# Design review: a minibinder for the carbon storage regulator

The target was the carbon storage regulator of Pseudomonadaceae, a small RNA-binding protein.

Target sequence: MLMSYLVLTRRTGEIINLSLKPGADEEQVLDQLFNGGINVRILKVQGDRVQVGIQAPADISIMRQELLPF

Starting minibinder, 77 residues: MSSLPENMAISKRIQRIFRRFYQLLEEEGGDAAEKYVDQLEQYAKENGEPALEIAVAMMRFFLFLYRRRKRLKKKKS

Here is the predicted structure of the unmutated complex.
């Protein structure tokens, strides 16, 4: 139901990690995704870096891979 | 340095790619959609397109959820 908006910057080969937040209703999230629930917009391109705005269901966690504790 | 029209053109291309992915997934299933994602990933790596790499990661996560919940395949209404 709820959407979130996230801005992040990546270069080629830099990984993002996606997961469901604790307590997320997986079927509801999947329904939101089918209902046109992802938007990726280019905000800035500077050399080999891209800054993107991502709109996605709020129960999806999107993190830069290097920030994970593992 | 990119301009606003160039950024919007790239954004619209990514939107078209997502629409095709959704259509393949709904009409032909997860295997067909995954083949498309694999092609996109190879193209993005060969051509240095980090925005497309991000889109690929999102599509793979969608596929992961879709396959766990295959009961949605016949909903059609």
């Amino acid at each position: 139901m709820l959407m979130s908006y996230l801005v992040l910057t990546r270069r080629t080969g830099e990984i993002i990690n996606l997961s469901l937040k604790p307590g997320a209703d997986e079927e509801q999230v999947l329904d939101q995704l089918f209902n046109g629930g992802i938007n990726v917009r280019i905000l800035k391109v500077q050399g080999d870096r891209v800054q993107v705005g991502i709109q996605a269901p709020a129960d999806i966690s999107i993190m830069r891979q290097e920030l994970l504790p593992f | 340095m990119s301009s606003l029209p160039e950024n919007m053109a790239i954004s619209k291309r990514i939107q078209r790619i997502f629409r095709r992915f959704y259509q393949l997934l709904e009409e032909e299933g997860g295997d067909a959609a995954e083949k498309y994602v694999d092609q996109l990933e190879q193209y993005a790596k060969e051509n240095g397109e980090p925005a497309l790499e991000i889109a690929v990661a999102m599509m793979r996560f969608f596929l992961f959820l879709y396959r766990r919940r295959k009961r949605l395949k016949k909903k059609k209404s």

The site was a largely hydrophobic surface formed by target strand residues such as L18, L20, V40 and I42, together with a helix carrying L30, L33, F34 and several acidic side chains. The binder met it with its N-terminal loop, helix 1 and helix 3.

All structures were predicted, and every effect on binding was a computational judgment of the modelled interface, not a measurement. Each candidate was made from, and compared with, the incumbent, the best design up to that point.

## Helix 3 and the loop before it

The first candidate, A51G in helix 3, came out level with the starting design and was not kept. Alanine had rested against target V50, whereas glycine only grazed V40, I42, V50 and V52. Binder S11 and I14 picked up packing with target R41 and I42, respectively, which may have offset the missing methyl group.

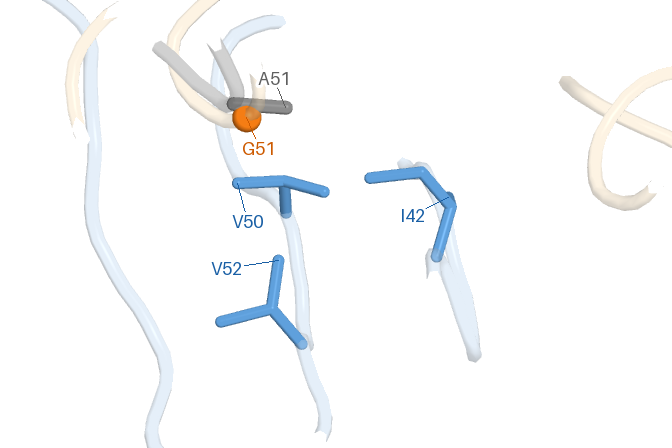
A51G, with the old side chain in gray, the new residue in orange and target I42, V50 and V52 in blue. The close-ups each come from a single predicted structure, whose polar contacts are dashed; the text counts only contacts that most of the models share.

M58I, farther along helix 3, was favored by the calculation and became the incumbent. Methionine had reached target L18, I38, V40 and I54. Isoleucine kept only L18 and I38, and binder F18 lost its contact with target I38. The contacts alone did not explain the gain, though a less flexible hydrophobic side chain may have been easier to seat here.

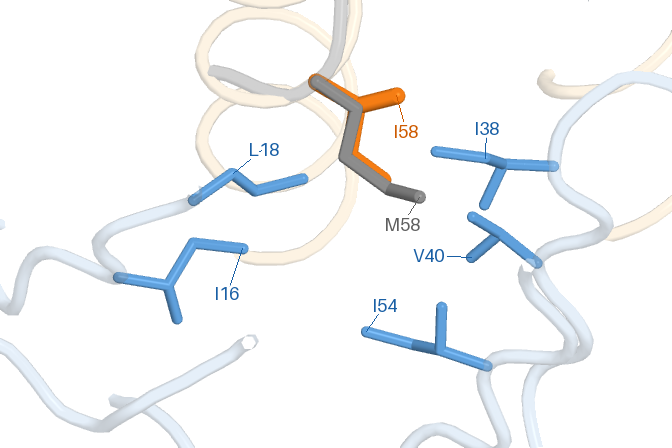
M58I among target I16, L18, I38, V40 and I54.

E49D, in the loop before helix 3, made no appreciable difference, and the incumbent stayed. Both acids merely brushed target T12, so shortening the side chain had little to disturb. Binder A51 lost its packing against target V50 without evident cost.

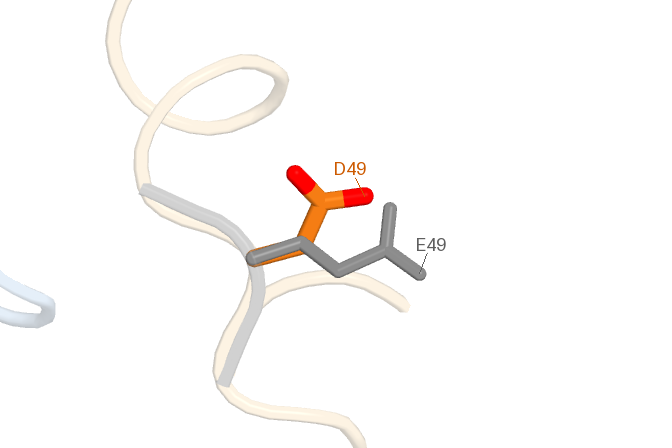
E49D, with no target residue near enough to be drawn.

## Helix 1 near target V40 and F34

I14Y, in helix 1, was strongly disfavored and was dropped. Isoleucine had made light contact with target V40, while tyrosine leaned on I42. Binder G48 gained a backbone hydrogen bond to target T12, but binder I58 came away from target L18. These distant changes suggested that the larger ring had shifted the seating of the binder.

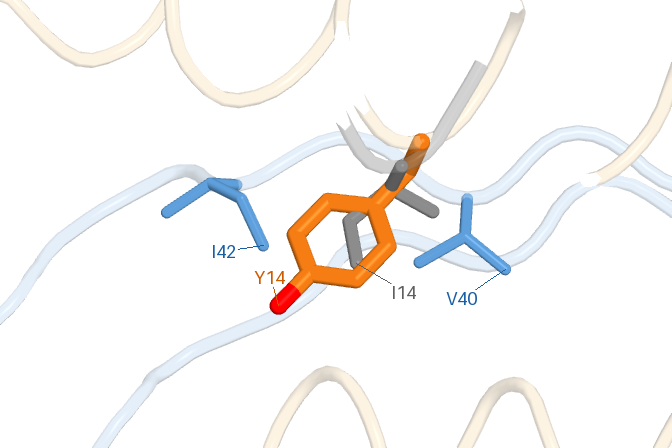
I14Y beside target V40 and I42.

The calculation was indifferent to E26D, later in the binder's helix 1, and the edit was not retained. Glutamate had only skimmed target F34, and the shorter aspartate had no persistent partner on the target, consistent with a peripheral position.

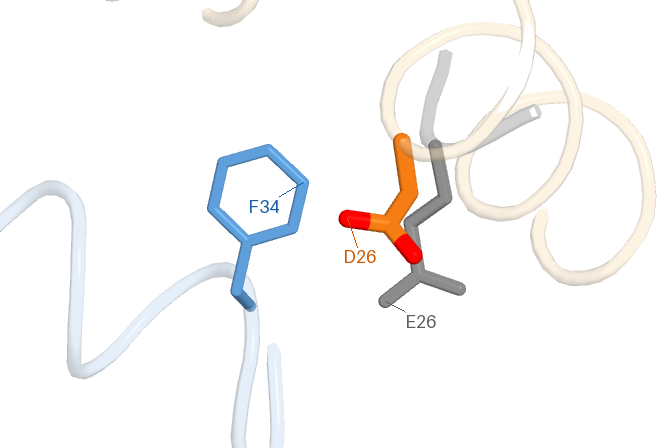
Binder edit E26D near target F34.

## The target strands around L20 and L43

The candidate with F61V in helix 3 was heavily disfavored. Phenylalanine had spread across target L18, S19, L20 and I60, of which valine reached only L18. Among other shifts, binder A57 lost target I16, and binder F62 traded target L30 for G37. Valine was probably too small to cover this hydrophobic patch, and F61 stayed.

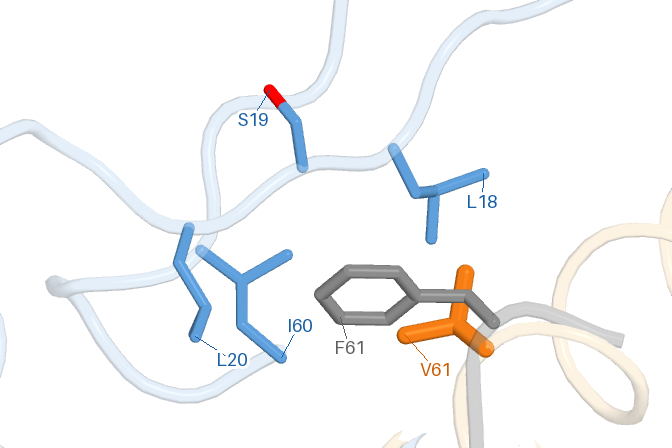
F61V against target L18, S19, L20 and I60.

N7Y, early in helix 1, was disfavored and set aside. Asparagine had lain against target I42 and hydrogen-bonded to the backbone of L43. Tyrosine packed against both residues but gave up that bond. Binder S2 also lost its hydrogen bonds to target V45, and binder M1 left target K44. Extra packing apparently could not replace an amide matched to the strand backbone.

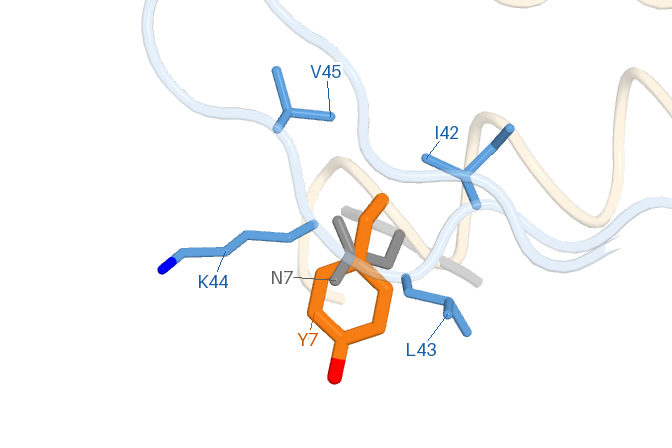
N7Y alongside target I42, L43, K44 and V45.

At the same position, N7W was disfavored by a wide margin, so asparagine remained. Tryptophan kept the contact with target I42 but made no bond to L43, and the same M1 and S2 contacts disappeared. Its still bulkier ring plausibly made the mismatch with the strand more severe.

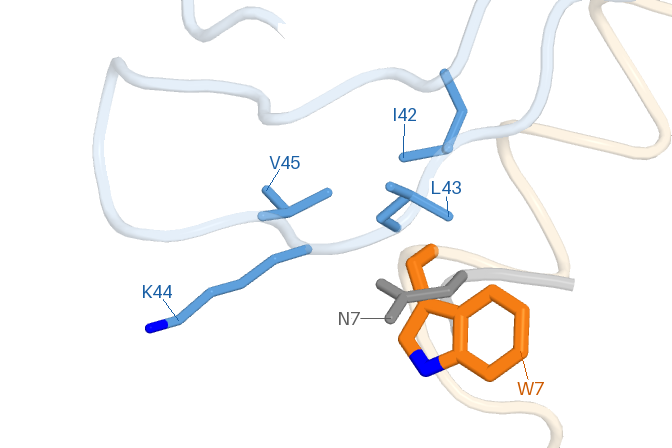
N7W alongside target I42, L43, K44 and V45.

Back in helix 3, the calculation disfavored F61Y, leaving the incumbent unchanged. Tyrosine retained target L18 and S19 and formed a hydrogen bond to the L20 backbone, but it no longer packed against L20 or I60. Binder L65 lost target L20 too. The new polar bond seemed a poor exchange for the nonpolar fit of phenylalanine.

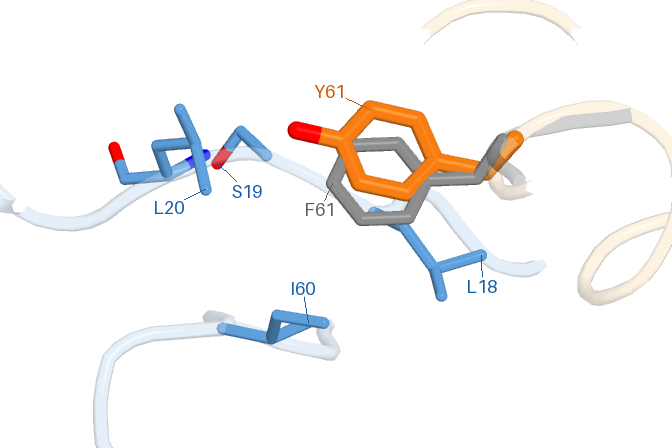
F61Y against target L18, S19, L20 and I60.

## Target F34 and the strand carrying I16 and L18

Y22R, in helix 1, was favored and joined M58I in a new incumbent. Tyrosine had made only glancing contact with target L33, G37 and I38, whereas arginine settled against F34. Arginine can lay its long chain and flat, charged tip along an aromatic ring, which may have accounted for the predicted gain.

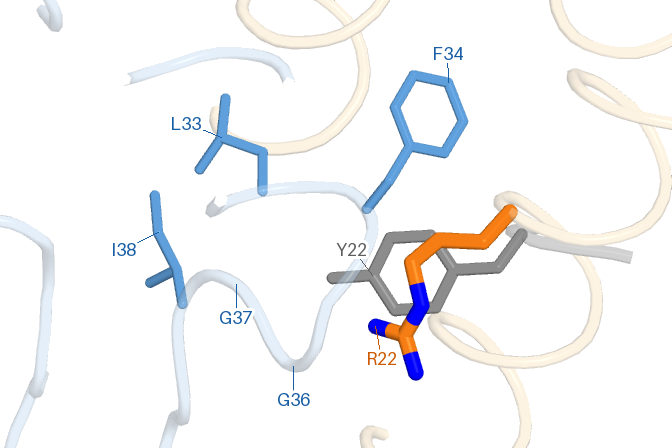
Y22R near target L33, F34, G36, G37 and I38.

F61S, in helix 3 of that incumbent, was strongly disfavored and discarded. Serine touched target L18 and hydrogen-bonded to its backbone, but the ring's contacts with S19, L20 and I60 were gone. Helix 1 contacts also rearranged, with binder I14 moving from target V40 to I42. Every replacement for F61 had lost the packing against target L20 and I60, making that the likeliest common cause.

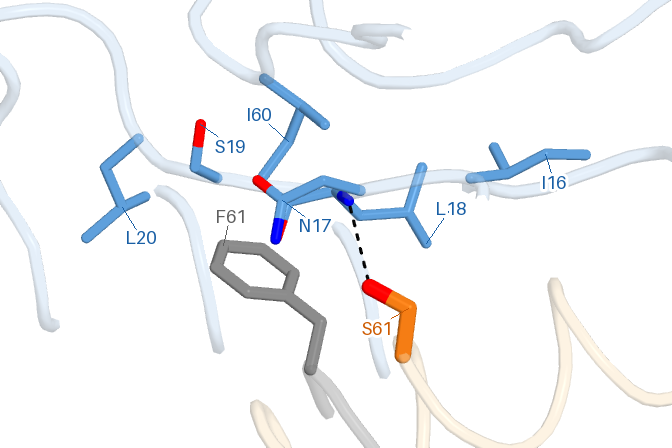
F61S with target I16, N17, L18, S19, L20 and I60.

A57H, a helical turn away, was neither favored nor disfavored, and alanine was retained. Histidine preserved the contact with target I16 and added I15. The position appeared to have room for a larger side chain without rewarding it.

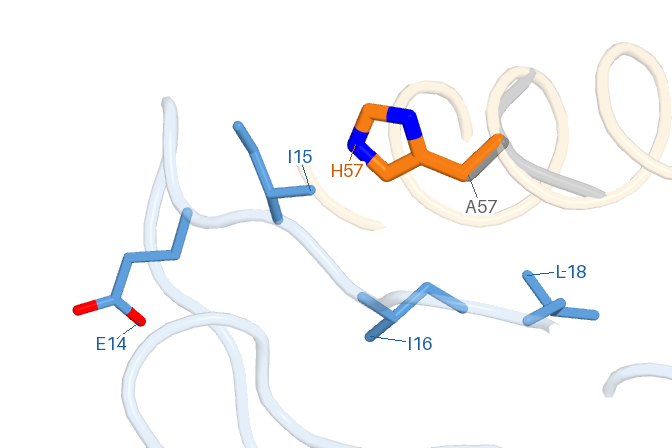
A57H beside target E14, I15, I16 and L18.

## The binder's N-terminal region and the far end of helix 3

S11T, in helix 1, ranked alongside the incumbent and was not adopted. Like serine, threonine hydrogen-bonded to the backbone of target I42, and it also touched R41. The shared hydroxyl probably did the useful work, with the extra methyl adding little.

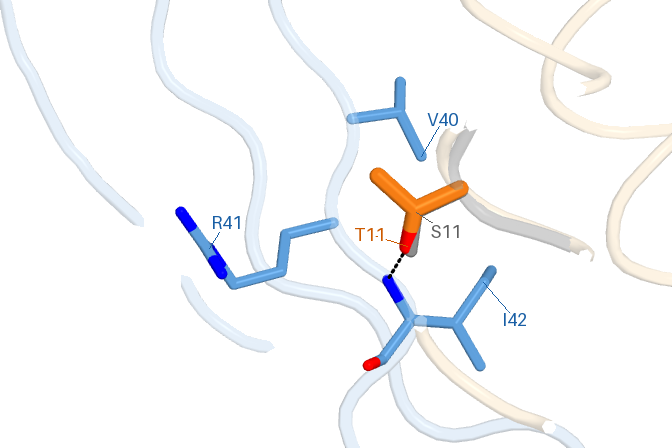
S11T next to target V40, R41 and I42.

M1D, at the tip of the N-terminal loop, left the prediction essentially unchanged and was not carried forward. Methionine's packing against target K44 gave way to a backbone-to-backbone hydrogen bond with L43, while binder S2 lost its bonds and packing with target V45. Either the new bond compensated or the S2 contacts were dispensable, so their loss alone might not have explained the earlier N7 results.

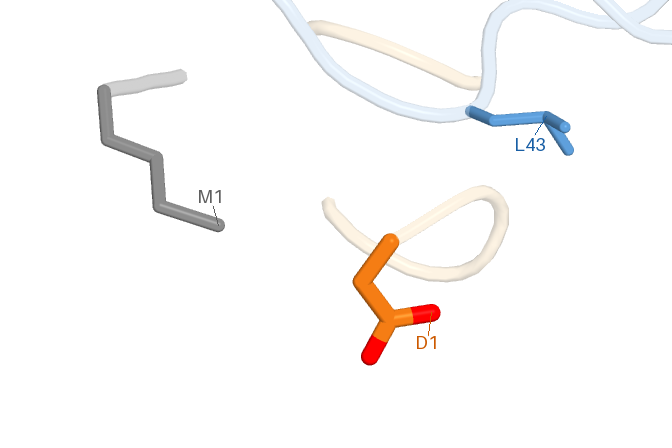
M1D near target L43, with the old binder laid onto the new pose.

L65V, late in helix 3, was neutral in the calculation, and leucine stayed. Leucine had contacted target L20 and E26, while valine met L30 and L33 instead. Binder R68 lost packing against target E26, and binder R69 lost its salt bridge to target D31. The new hydrophobic contacts may have balanced these losses.

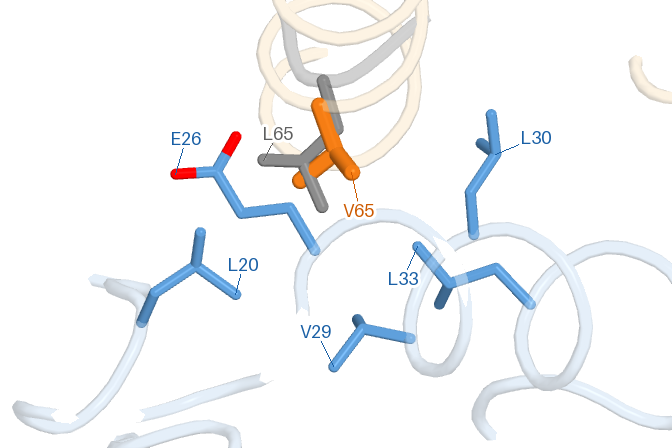
L65V among target L20, E26, V29, L30 and L33.

The candidate with N7Q in helix 1 was about even with the incumbent and did not replace it. Glutamine kept both the packing against target I42 and the hydrogen bond to the L43 backbone, and added packing with L43. Set beside the aromatic edits, this supported the inference that a slim amide able to bond to the strand mattered more than its exact length.

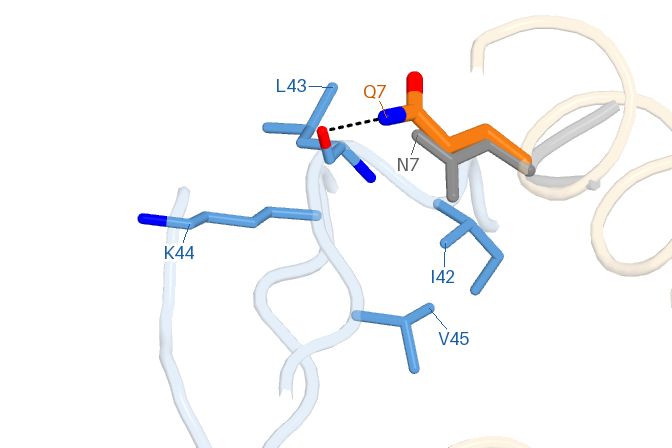
N7Q alongside target I42, L43, K44 and V45.

## The interface as a whole

The best design was M58I+Y22R. The calculation strongly favored it over the start, and its interface was predicted with confidence.

Final sequence: MSSLPENMAISKRIQRIFRRFRQLLEEEGGDAAEKYVDQLEQYAKENGEPALEIAVAIMRFFLFLYRRRKRLKKKKS

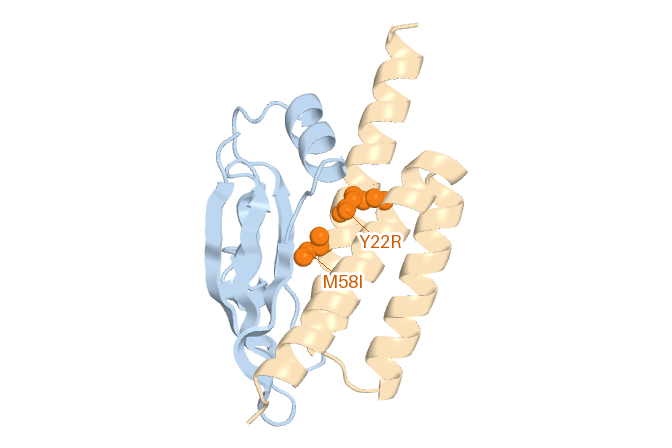
The final complex, with the target in pale blue, the binder in pale orange and the side chains changed by M58I+Y22R as orange spheres.

The predictions favored a hydrophobic helix 3 face laid across the target's strands. Binder position 61 called for phenylalanine reaching target L20 and I60, and position 58 did better with isoleucine than methionine against target L18 and I38. In helix 1, they favored arginine over tyrosine at 22, against target F34. An amide at 7 and a hydroxyl at 11 bonded to the backbone of target L43 and I42, with either asparagine or glutamine, and serine or threonine, accepted. Binder R68 and R69 formed salt bridges with target E26 and D31, though neither arginine was edited to test its worth.

The edits tried at binder positions 1, 26, 49, 51, 57 and 65 were tolerated without benefit. The changes to avoid, by these predictions, were aromatic rings at 7, tyrosine at 14, and a smaller or more polar side chain at 61, even one that offered a new hydrogen bond.